Designing a minibinder against Bacteroidota sigma-70

The target is an RNA polymerase sigma-70 subunit from Bacteroidota, possibly just one domain of it. The site is mostly helical, with some loop residues, and the binder is a 70-residue design with two helices.

Target sequence: MEKELNTILSVPEYKALFDEYYKPIKSFIYYKVGDTGMAEDLAQDAFVKLWENRNSIKKSTVKSYLYTIANNTTINQLKRKKLRYKFQNQLEISTENENPEFQMMKKEYETKLNDALSKIPEGSREVFLMNRIEGLKYKEIAERLGLSVKAIEKRISKAIHILNEILGVKL

Starting binder: SRSRLERLRREILRGFSRRAAFVERRFNRALRAIDRSGSPRARELRRRAAEAARRMLEESFKSVVREVLG

Structure prediction before any mutation:
């Protein structure tokens, strides 16, 4: 016995589901992946798939179907992420489609890095680079510069504070 | 000095570019899927795809900075 197969989600029905369930679906995904950007990405993908499959859905189970799409999309993404880490021996630069909007976003962060590094006072920057690039311990830096270890700590702390403030990180 | 600063900068930007490439591929794939679908929410979905890309790019940058400087 065929049930209510062949019922198509209408445009108003799809929009109503989107308005009601986008945030719950994003939260459901977020609890699985712990990443806001990925949750947003996978939520939008789930609603694309809902629309693509609208002819194959039983209206009585459409909410459950949406959560199934979201779960499967999330599992597939987690599998793909694992696989990429395993096969990253070869640098594969895409030659197909550099996206201008994306490249502008990327450049903003490159500029932000340059700005942050330029704002560290020269003395703090020198000590920070000796520690981070040359791997010198605070005591070794103090010896070379004729300063106390406490002075070295203060200079490192200042560099870290400026980087944290400008780059929005916690070093 | 100047060569240490450039070495640090280059290390961060190289790591960032690698991670950003994965985000860009996902963003382009999402846009193609939205456009191909003909969804009645396509404009909103494109805005959300761009927001997702922006957030993923930000986290990629922060992760590289923490990895190199932390």
């Amino acid at each position: 016995m065929e049930k209510e197969l062949n019922t198509i989600l209408s445009v108003p029905e799809y929009k109503a589901l989107f308005d009601e369930y986008y945030k719950p679906i994003k939260s459901f995904i977020y609890y699985k992946v712990g990443d806001t950007g990925m949750a947003e990405d996978l939520a939008q993908d789930a609603f694309v798939k809902l629309w693509e499959n609208r002819n194959s859905i039983k209206k009585s189970t459409v909410k459950s179907y949406l959560y199934t799409i979201a779960n499967n999309t999330t599992i597939n993404q987690l599998k793909r992420k694992k696989l990429r880490y395993k096969f990253q021996n070869q640098l594969e630069i895409s030659t197909e489609n550099e996206n201008p909007e994306f490249q502008m976003m990327k450049k903003e962060y490159e500029t932000k890095l340059n700005d942050a590094l330029s704002k560290i006072p020269e003395g703090s920057r020198e000590v920070f680079l000796m520690n981070r690039i040359e791997g010198l311990k605070y005591k070794e830096i103090a010896e070379r510069l004729g300063l106390s270890v406490k002075a070295i700590e203060k200079r490192i702390s200042k560099a870290i504070h400026i980087l944290n403030e400008i780059l929005g990180v916690k070093l | 000095s100047r060569s240490r600063l450039e070495r640090l900068r280059r290390e961060i930007l190289r790591g960032f570019s690698r991670r950003a490439a994965f985000v860009e591929r996902r963003f382009n794939r999402a846009l193609r899927a939205i456009d191909r679908s003909g969804s009645p929410r396509a404009r909103e979905l494109r805005r959300r795809a761009a927001e997702a890309a922006r957030r993923m790019l930000e986290e990629s940058f922060k992760s590289v900075v923490r990895e190199v400087l932390g």

All structures and outcomes here are computed rather than measured, with each mutation's effect inferred from a predicted complex. Mutations are always in the binder, and each variant is built on and compared with the running best, initially the starting design.

1. S17H, E24P and R26E together are predicted to impair binding. Binder position 17 trades its hydrogen bond to target K106 for one to E110. Proline at 24 loses the hydrogen bonds to target N99 and Q103 and may strain the first helix. The charge reversal at 26 moves its salt bridge from target D41 to K32, and the binder shifts. Any of the three could be responsible.

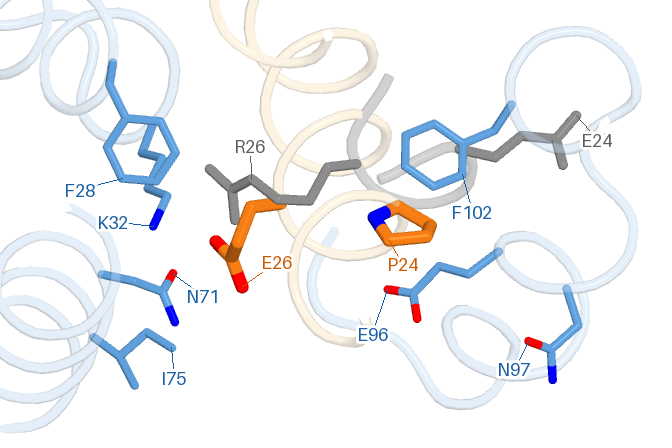
R26E and E24P near target F28, K32, N71 and F102, with old side chains gray, new ones orange and target residues blue. Here and below, any dashes link polar atoms that lie close in one sampled model; a bond that most other predictions lack is treated as absent in the text.

2. K62M leaves predicted binding about the same. Methionine still lies against target G168 and V169 but cannot make lysine's hydrogen bond to the G168 backbone, which suggests that bond is dispensable.

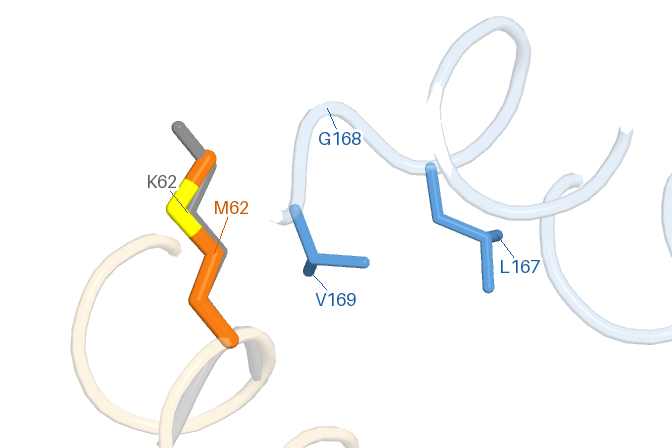
K62M beside target L167, G168 and V169.

3. F16W, S17A and R29K make little difference to predicted binding. Tryptophan keeps the packing on target K106 and Y109, though not E110, and alanine drops the hydrogen bond to K106. Lysine at 29 no longer sits near target R80 and R84, which may ease repulsion. Another aromatic seems acceptable at 16, although gains and losses could be cancelling.

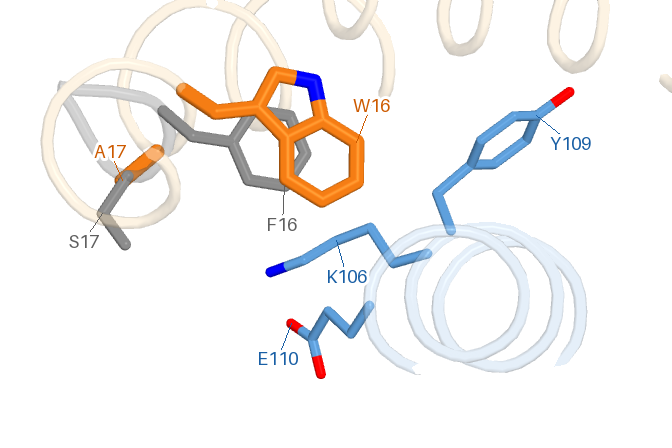
F16W and S17A with target K106, Y109 and E110.

4. A20R, S37D and G38R are predicted to impair binding severely. The small alanine at 20 fits against target F102 and K106, whereas arginine loses F102 and brings a positive charge close to K106. Aspartate at 37 gives up target W51 and E52, and arginine at 38 finds no steady partner. The binder moves and its F16 loses K106 and E110. Crowding and repulsion at 20 are plausible causes, but are not isolated.

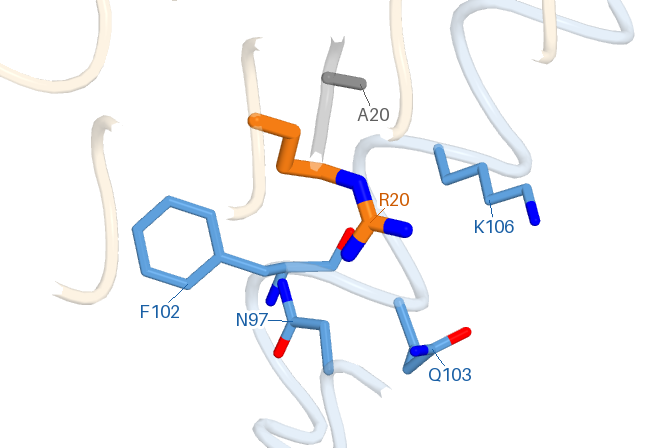
A20R among target N97, F102, Q103 and K106.

5. With L13M, R41D and A49G, predicted binding hardly changes. Methionine covers target E110 and L113 as leucine does. Loop position 41 loses target F18 and switches its salt bridge from D19 to K15, so either charge can find a partner there. Position 49 only grazes target Q44 in both versions.

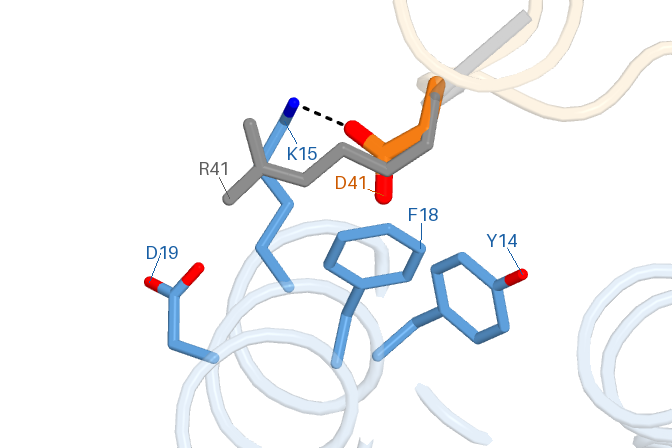
R41D with target Y14, K15, F18 and D19.

6. F16D alone is predicted to impair binding sharply. Phenylalanine rests on target K106, Y109 and E110, while aspartate holds no steady contact and the binder shifts. Long charged side chains have hydrocarbon stems that a ring can pack against, and a short carboxylate is a poor substitute. Taken with the tolerated tryptophan, this suggests that position 16 needs a large nonpolar surface.

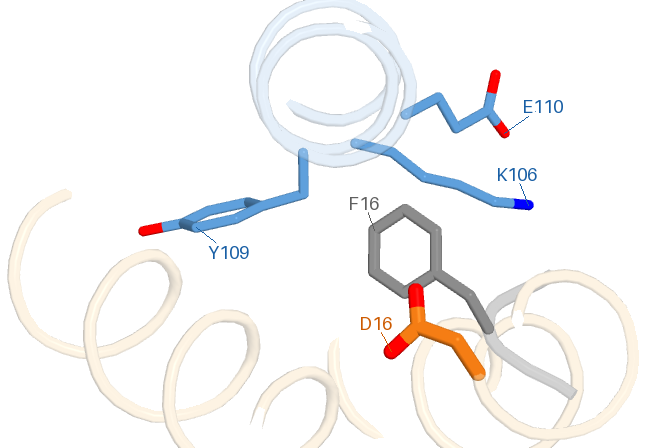
F16D next to target K106, Y109 and E110.

7. A20V, A33L and L57F are predicted to impair binding greatly. Valine at 20 loses target F102 and K106. Phenylalanine at 57 keeps target F102 and M105 but loses K106 and Y109, and leucine at 33 makes no lasting contact. The binder also repositions. All three side chains grow, so overpacking is a reasonable guess, though the blame cannot be divided.

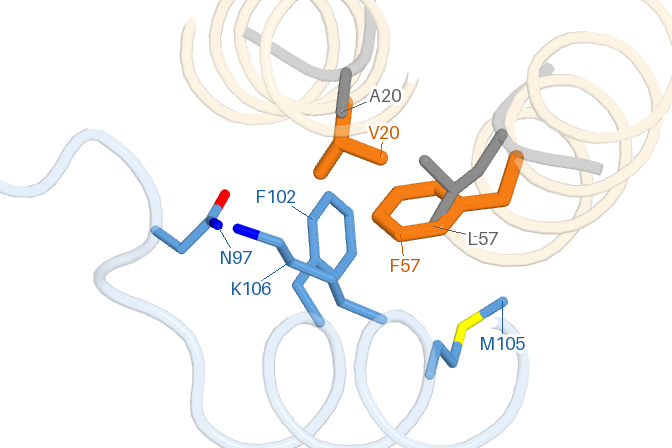
L57F and A20V around target F102, M105 and K106.

8. L31M has no clear effect on predicted binding. Leucine only brushes target N99 and methionine only brushes E101, as might be expected for a tolerant position at the rim.

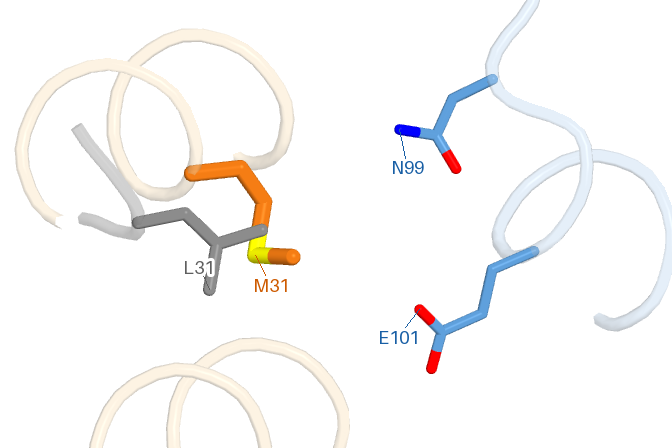
L31M near target N99 and E101.

9. E67W is predicted to impair binding. Tryptophan reaches target I133, where glutamate has no steady partner, but the binder's first helix changes partners: R4 loses its salt bridge to target E134, R7 gains one, and L5 leaves L129. The added bulk may disturb more packing than it supplies.

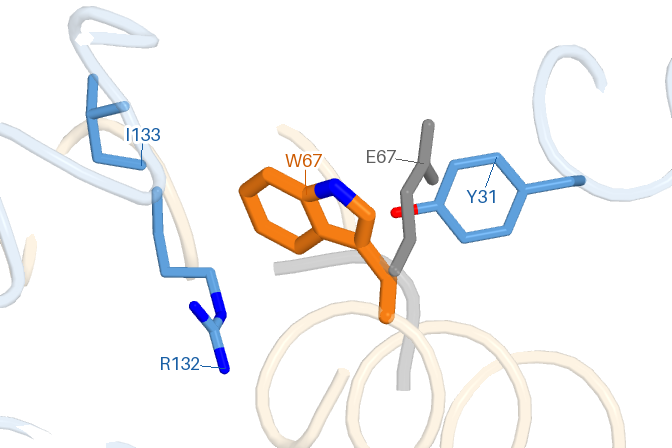
E67W with target Y31, R132 and I133.

10. L8A is predicted to improve binding. Leucine touches target L129 and I133, and alanine keeps only I133. The binder shifts, its R4 picks up target M130, and its S39 leaves W51. The contacts do not clearly explain the gain, but a smaller side chain may let the helix settle more comfortably. This variant becomes the running best.

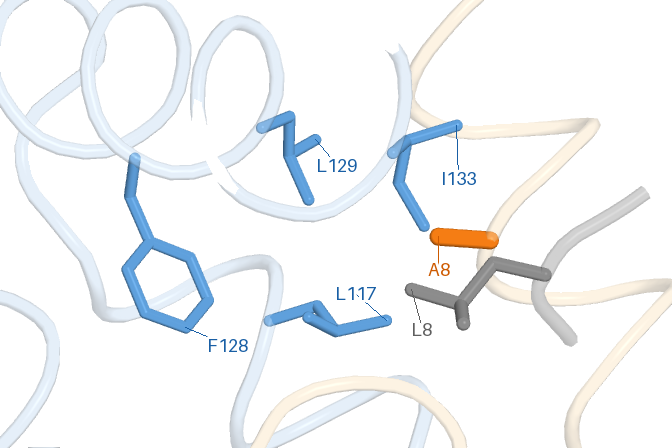
L8A facing target L117, F128, L129 and I133.

11. Adding R4P, L5E and F61L is predicted to improve binding further. Proline gives up salt bridges to target E126 and E134 but packs on L129, I133 and E134, and it is usually easier to accommodate near the start of a helix than midway. Glutamate at 5 loses target L117, keeps L129 and forms a salt bridge with R125. Leucine at 61 retains target Y109 and L113 while releasing L167. In the shifted complex, binder F27 gains target M105 and binder L69 gains I133. The credit cannot be split, and all three join L8A in the running best.

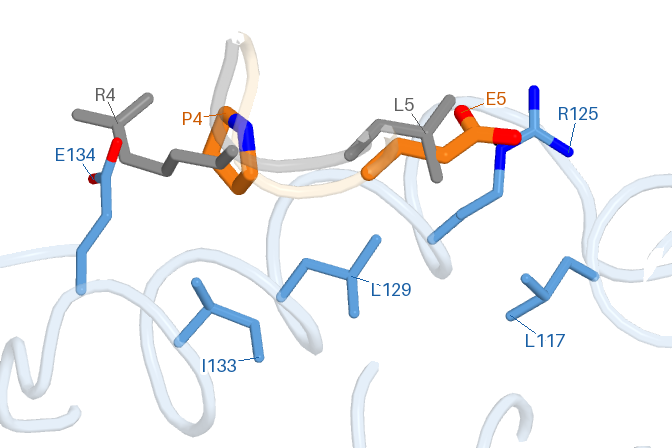
R4P and L5E with target L117, R125, L129, I133 and E134.

12. Predicted binding stays about level with E5Q, R55M and R66I. Glutamine replaces the salt bridge to target R125 with a hydrogen bond and still touches L129, so a neutral polar partner may suffice. Position 55 has no steady contact either way, and isoleucine at 66 settles on target V169.

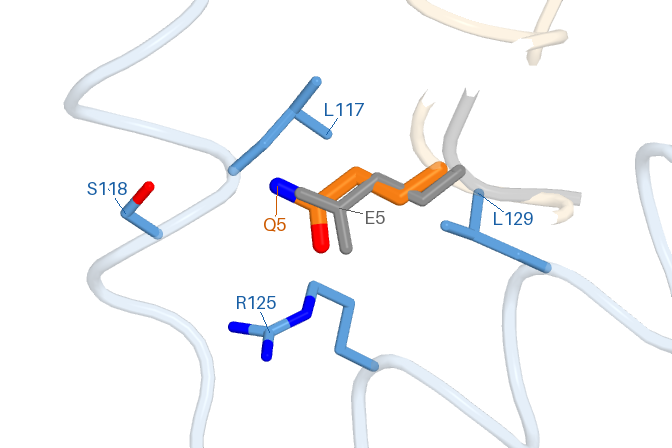
E5Q beside target R125 and L129.

13. L69I is predicted to impair binding. The backbone hydrogen bond to target R132 survives, but the side chain moves from F128 and I133 to I160 and L163. The binder shifts, and its P4 loses target L129, I133 and E134. Isoleucine is just as hydrophobic but branches nearer the backbone, so shape is the likely problem.

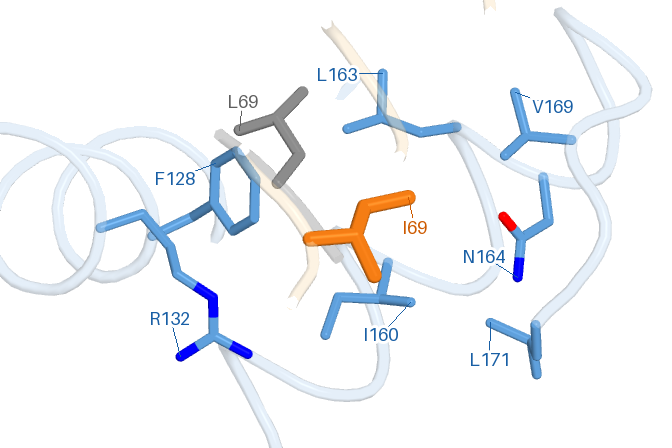
L69I among target F128, R132, I160 and L163.

14. R36I leaves predicted binding essentially unchanged. Neither side chain holds a target contact, which fits the result, even though the binder moves and its A53 meets target F102.

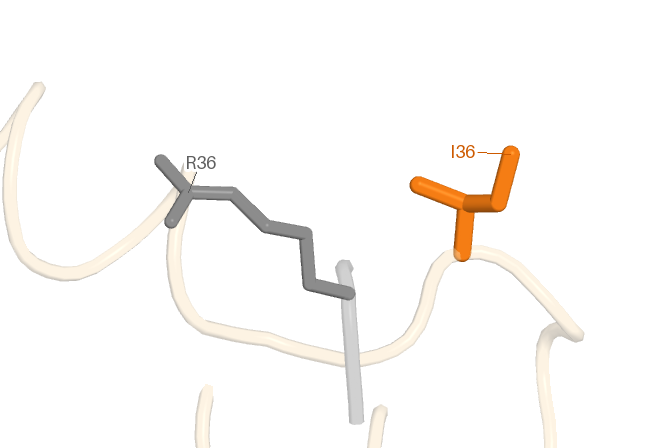
R36I, with no target residue close enough to be drawn.

15. For M56D, the binding prediction is again about the same. Methionine touches target G37 in the starting design but has no steady partner in the running best, and neither does aspartate. The new charge seems tolerated despite a shift in placement.

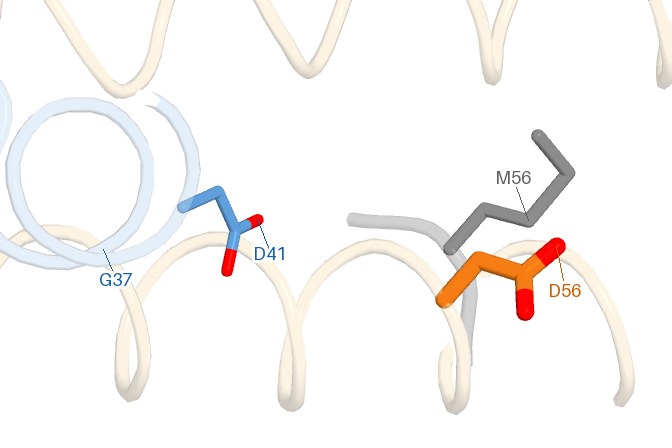
M56D near target G37 and D41.

16. V23I, F27L and L69H are predicted to impair binding heavily. Isoleucine at 23 keeps target F102, but leucine at 27 holds only F102, losing N99, E101 and M105. Histidine at 69 leaves target F128, R132 and I133 for Y67 and G135, and binder P4 again comes off its patch as the complex rearranges. The parallel with L69I points toward position 69, though the lost ring at 27 may matter too.

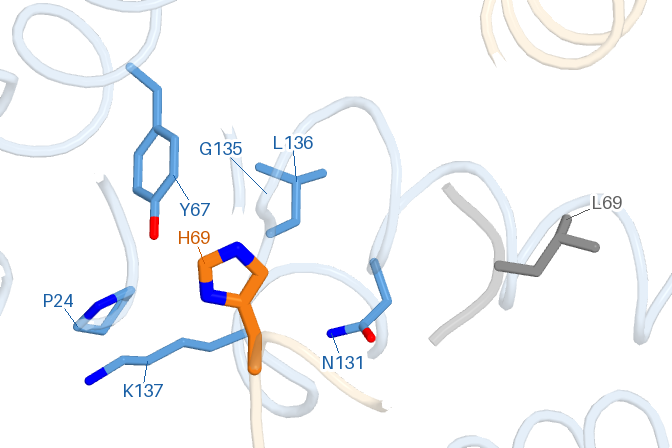
L69H with target P24, Y67, N131 and G135.

17. L61H, K62A and G70W are also predicted to impair binding substantially. Histidine hydrogen-bonds to the backbone of target Y109 but loses L113. Alanine at 62 leaves target G168 and scarcely reaches V169, while tryptophan at 70 packs on L171. The binder shifts, with its L13 losing target L113 and its L69 losing I133. A polar ring probably suits the surface around L113 poorly, but it is not tested alone.

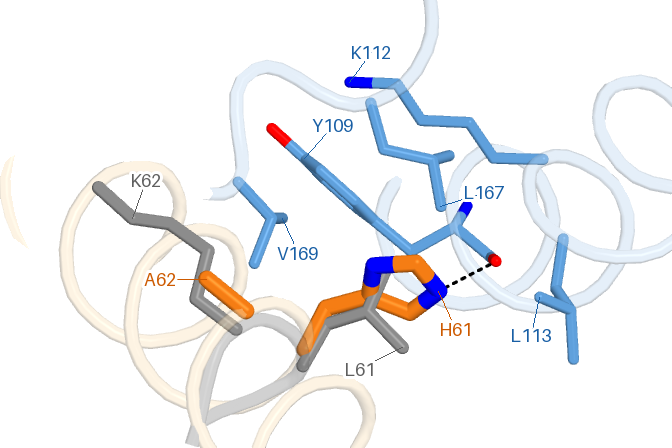
L61H and K62A with target Y109, L113, L167 and V169.

18. S39A is predicted to impair binding. Serine has no steady contact in the running best, whereas alanine packs on target W51. Binder S37 also regains target W51 and E52, and binder I34 meets Q44. These added contacts do not explain the decline.

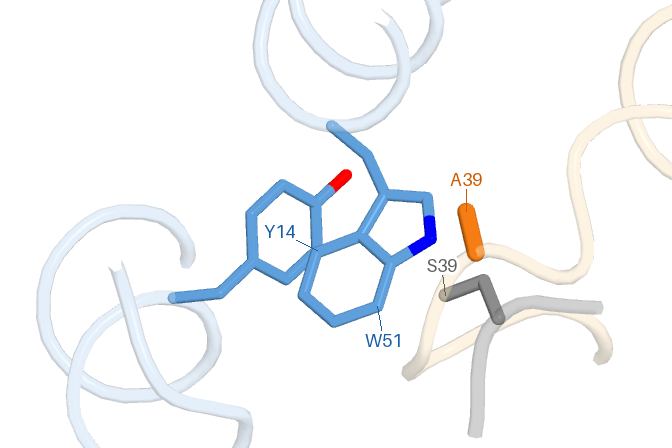
S39A near target Y14 and W51.

The best design overall is variant 11, carrying R4P, L5E, L8A and F61L. It is predicted to bind far better than the starting design, and its modelled interface is confident.

Final binder: SRSPEERARREILRGFSRRAAFVERRFNRALRAIDRSGSPRARELRRRAAEAARRMLEESLKSVVREVLG

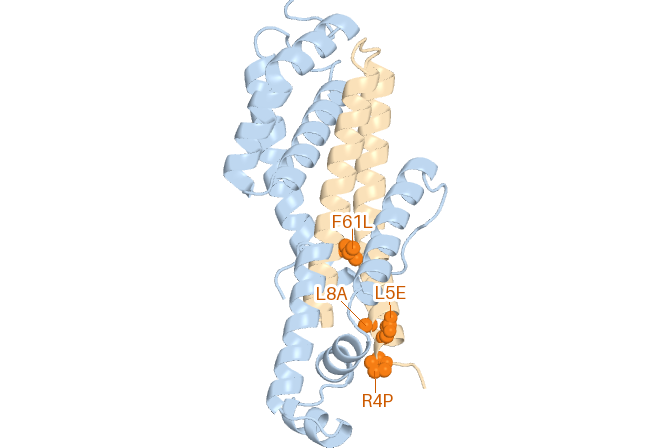
The final complex, with the target pale blue, the binder pale orange and the side chains that differ from the start as orange spheres.

So what does this target want? The predictions favor nonpolar coverage of the helical face formed by target F102, M105, K106, Y109 and L113. On the binder, that means an aromatic at 16, leucine or methionine at 13, and leucine at 61. It probably also means keeping A20, F27 and L57, although these change only alongside other mutations. Binder E24 and N28 add hydrogen bonds at the edge, around target N99.

At the patch spanning target R125 to E134, the predictions favor alanine over leucine at binder position 8, and leucine at 69 against target F128 and I133. Proline at 4 belongs to the favored combination, as does a partner for target R125 at 5, either glutamate or glutamine. Binder positions 31, 36 and 56 appear tolerant.

The predictions argue against aspartate at 16, isoleucine at 69, tryptophan at 67 and alanine at 39. Less directly, they disfavor larger residues at 20 and histidine at 61 or 69. Extra contacts with the outlying region around target W51 bring no predicted benefit, so the fit on the main face and the neighboring patch deserves priority.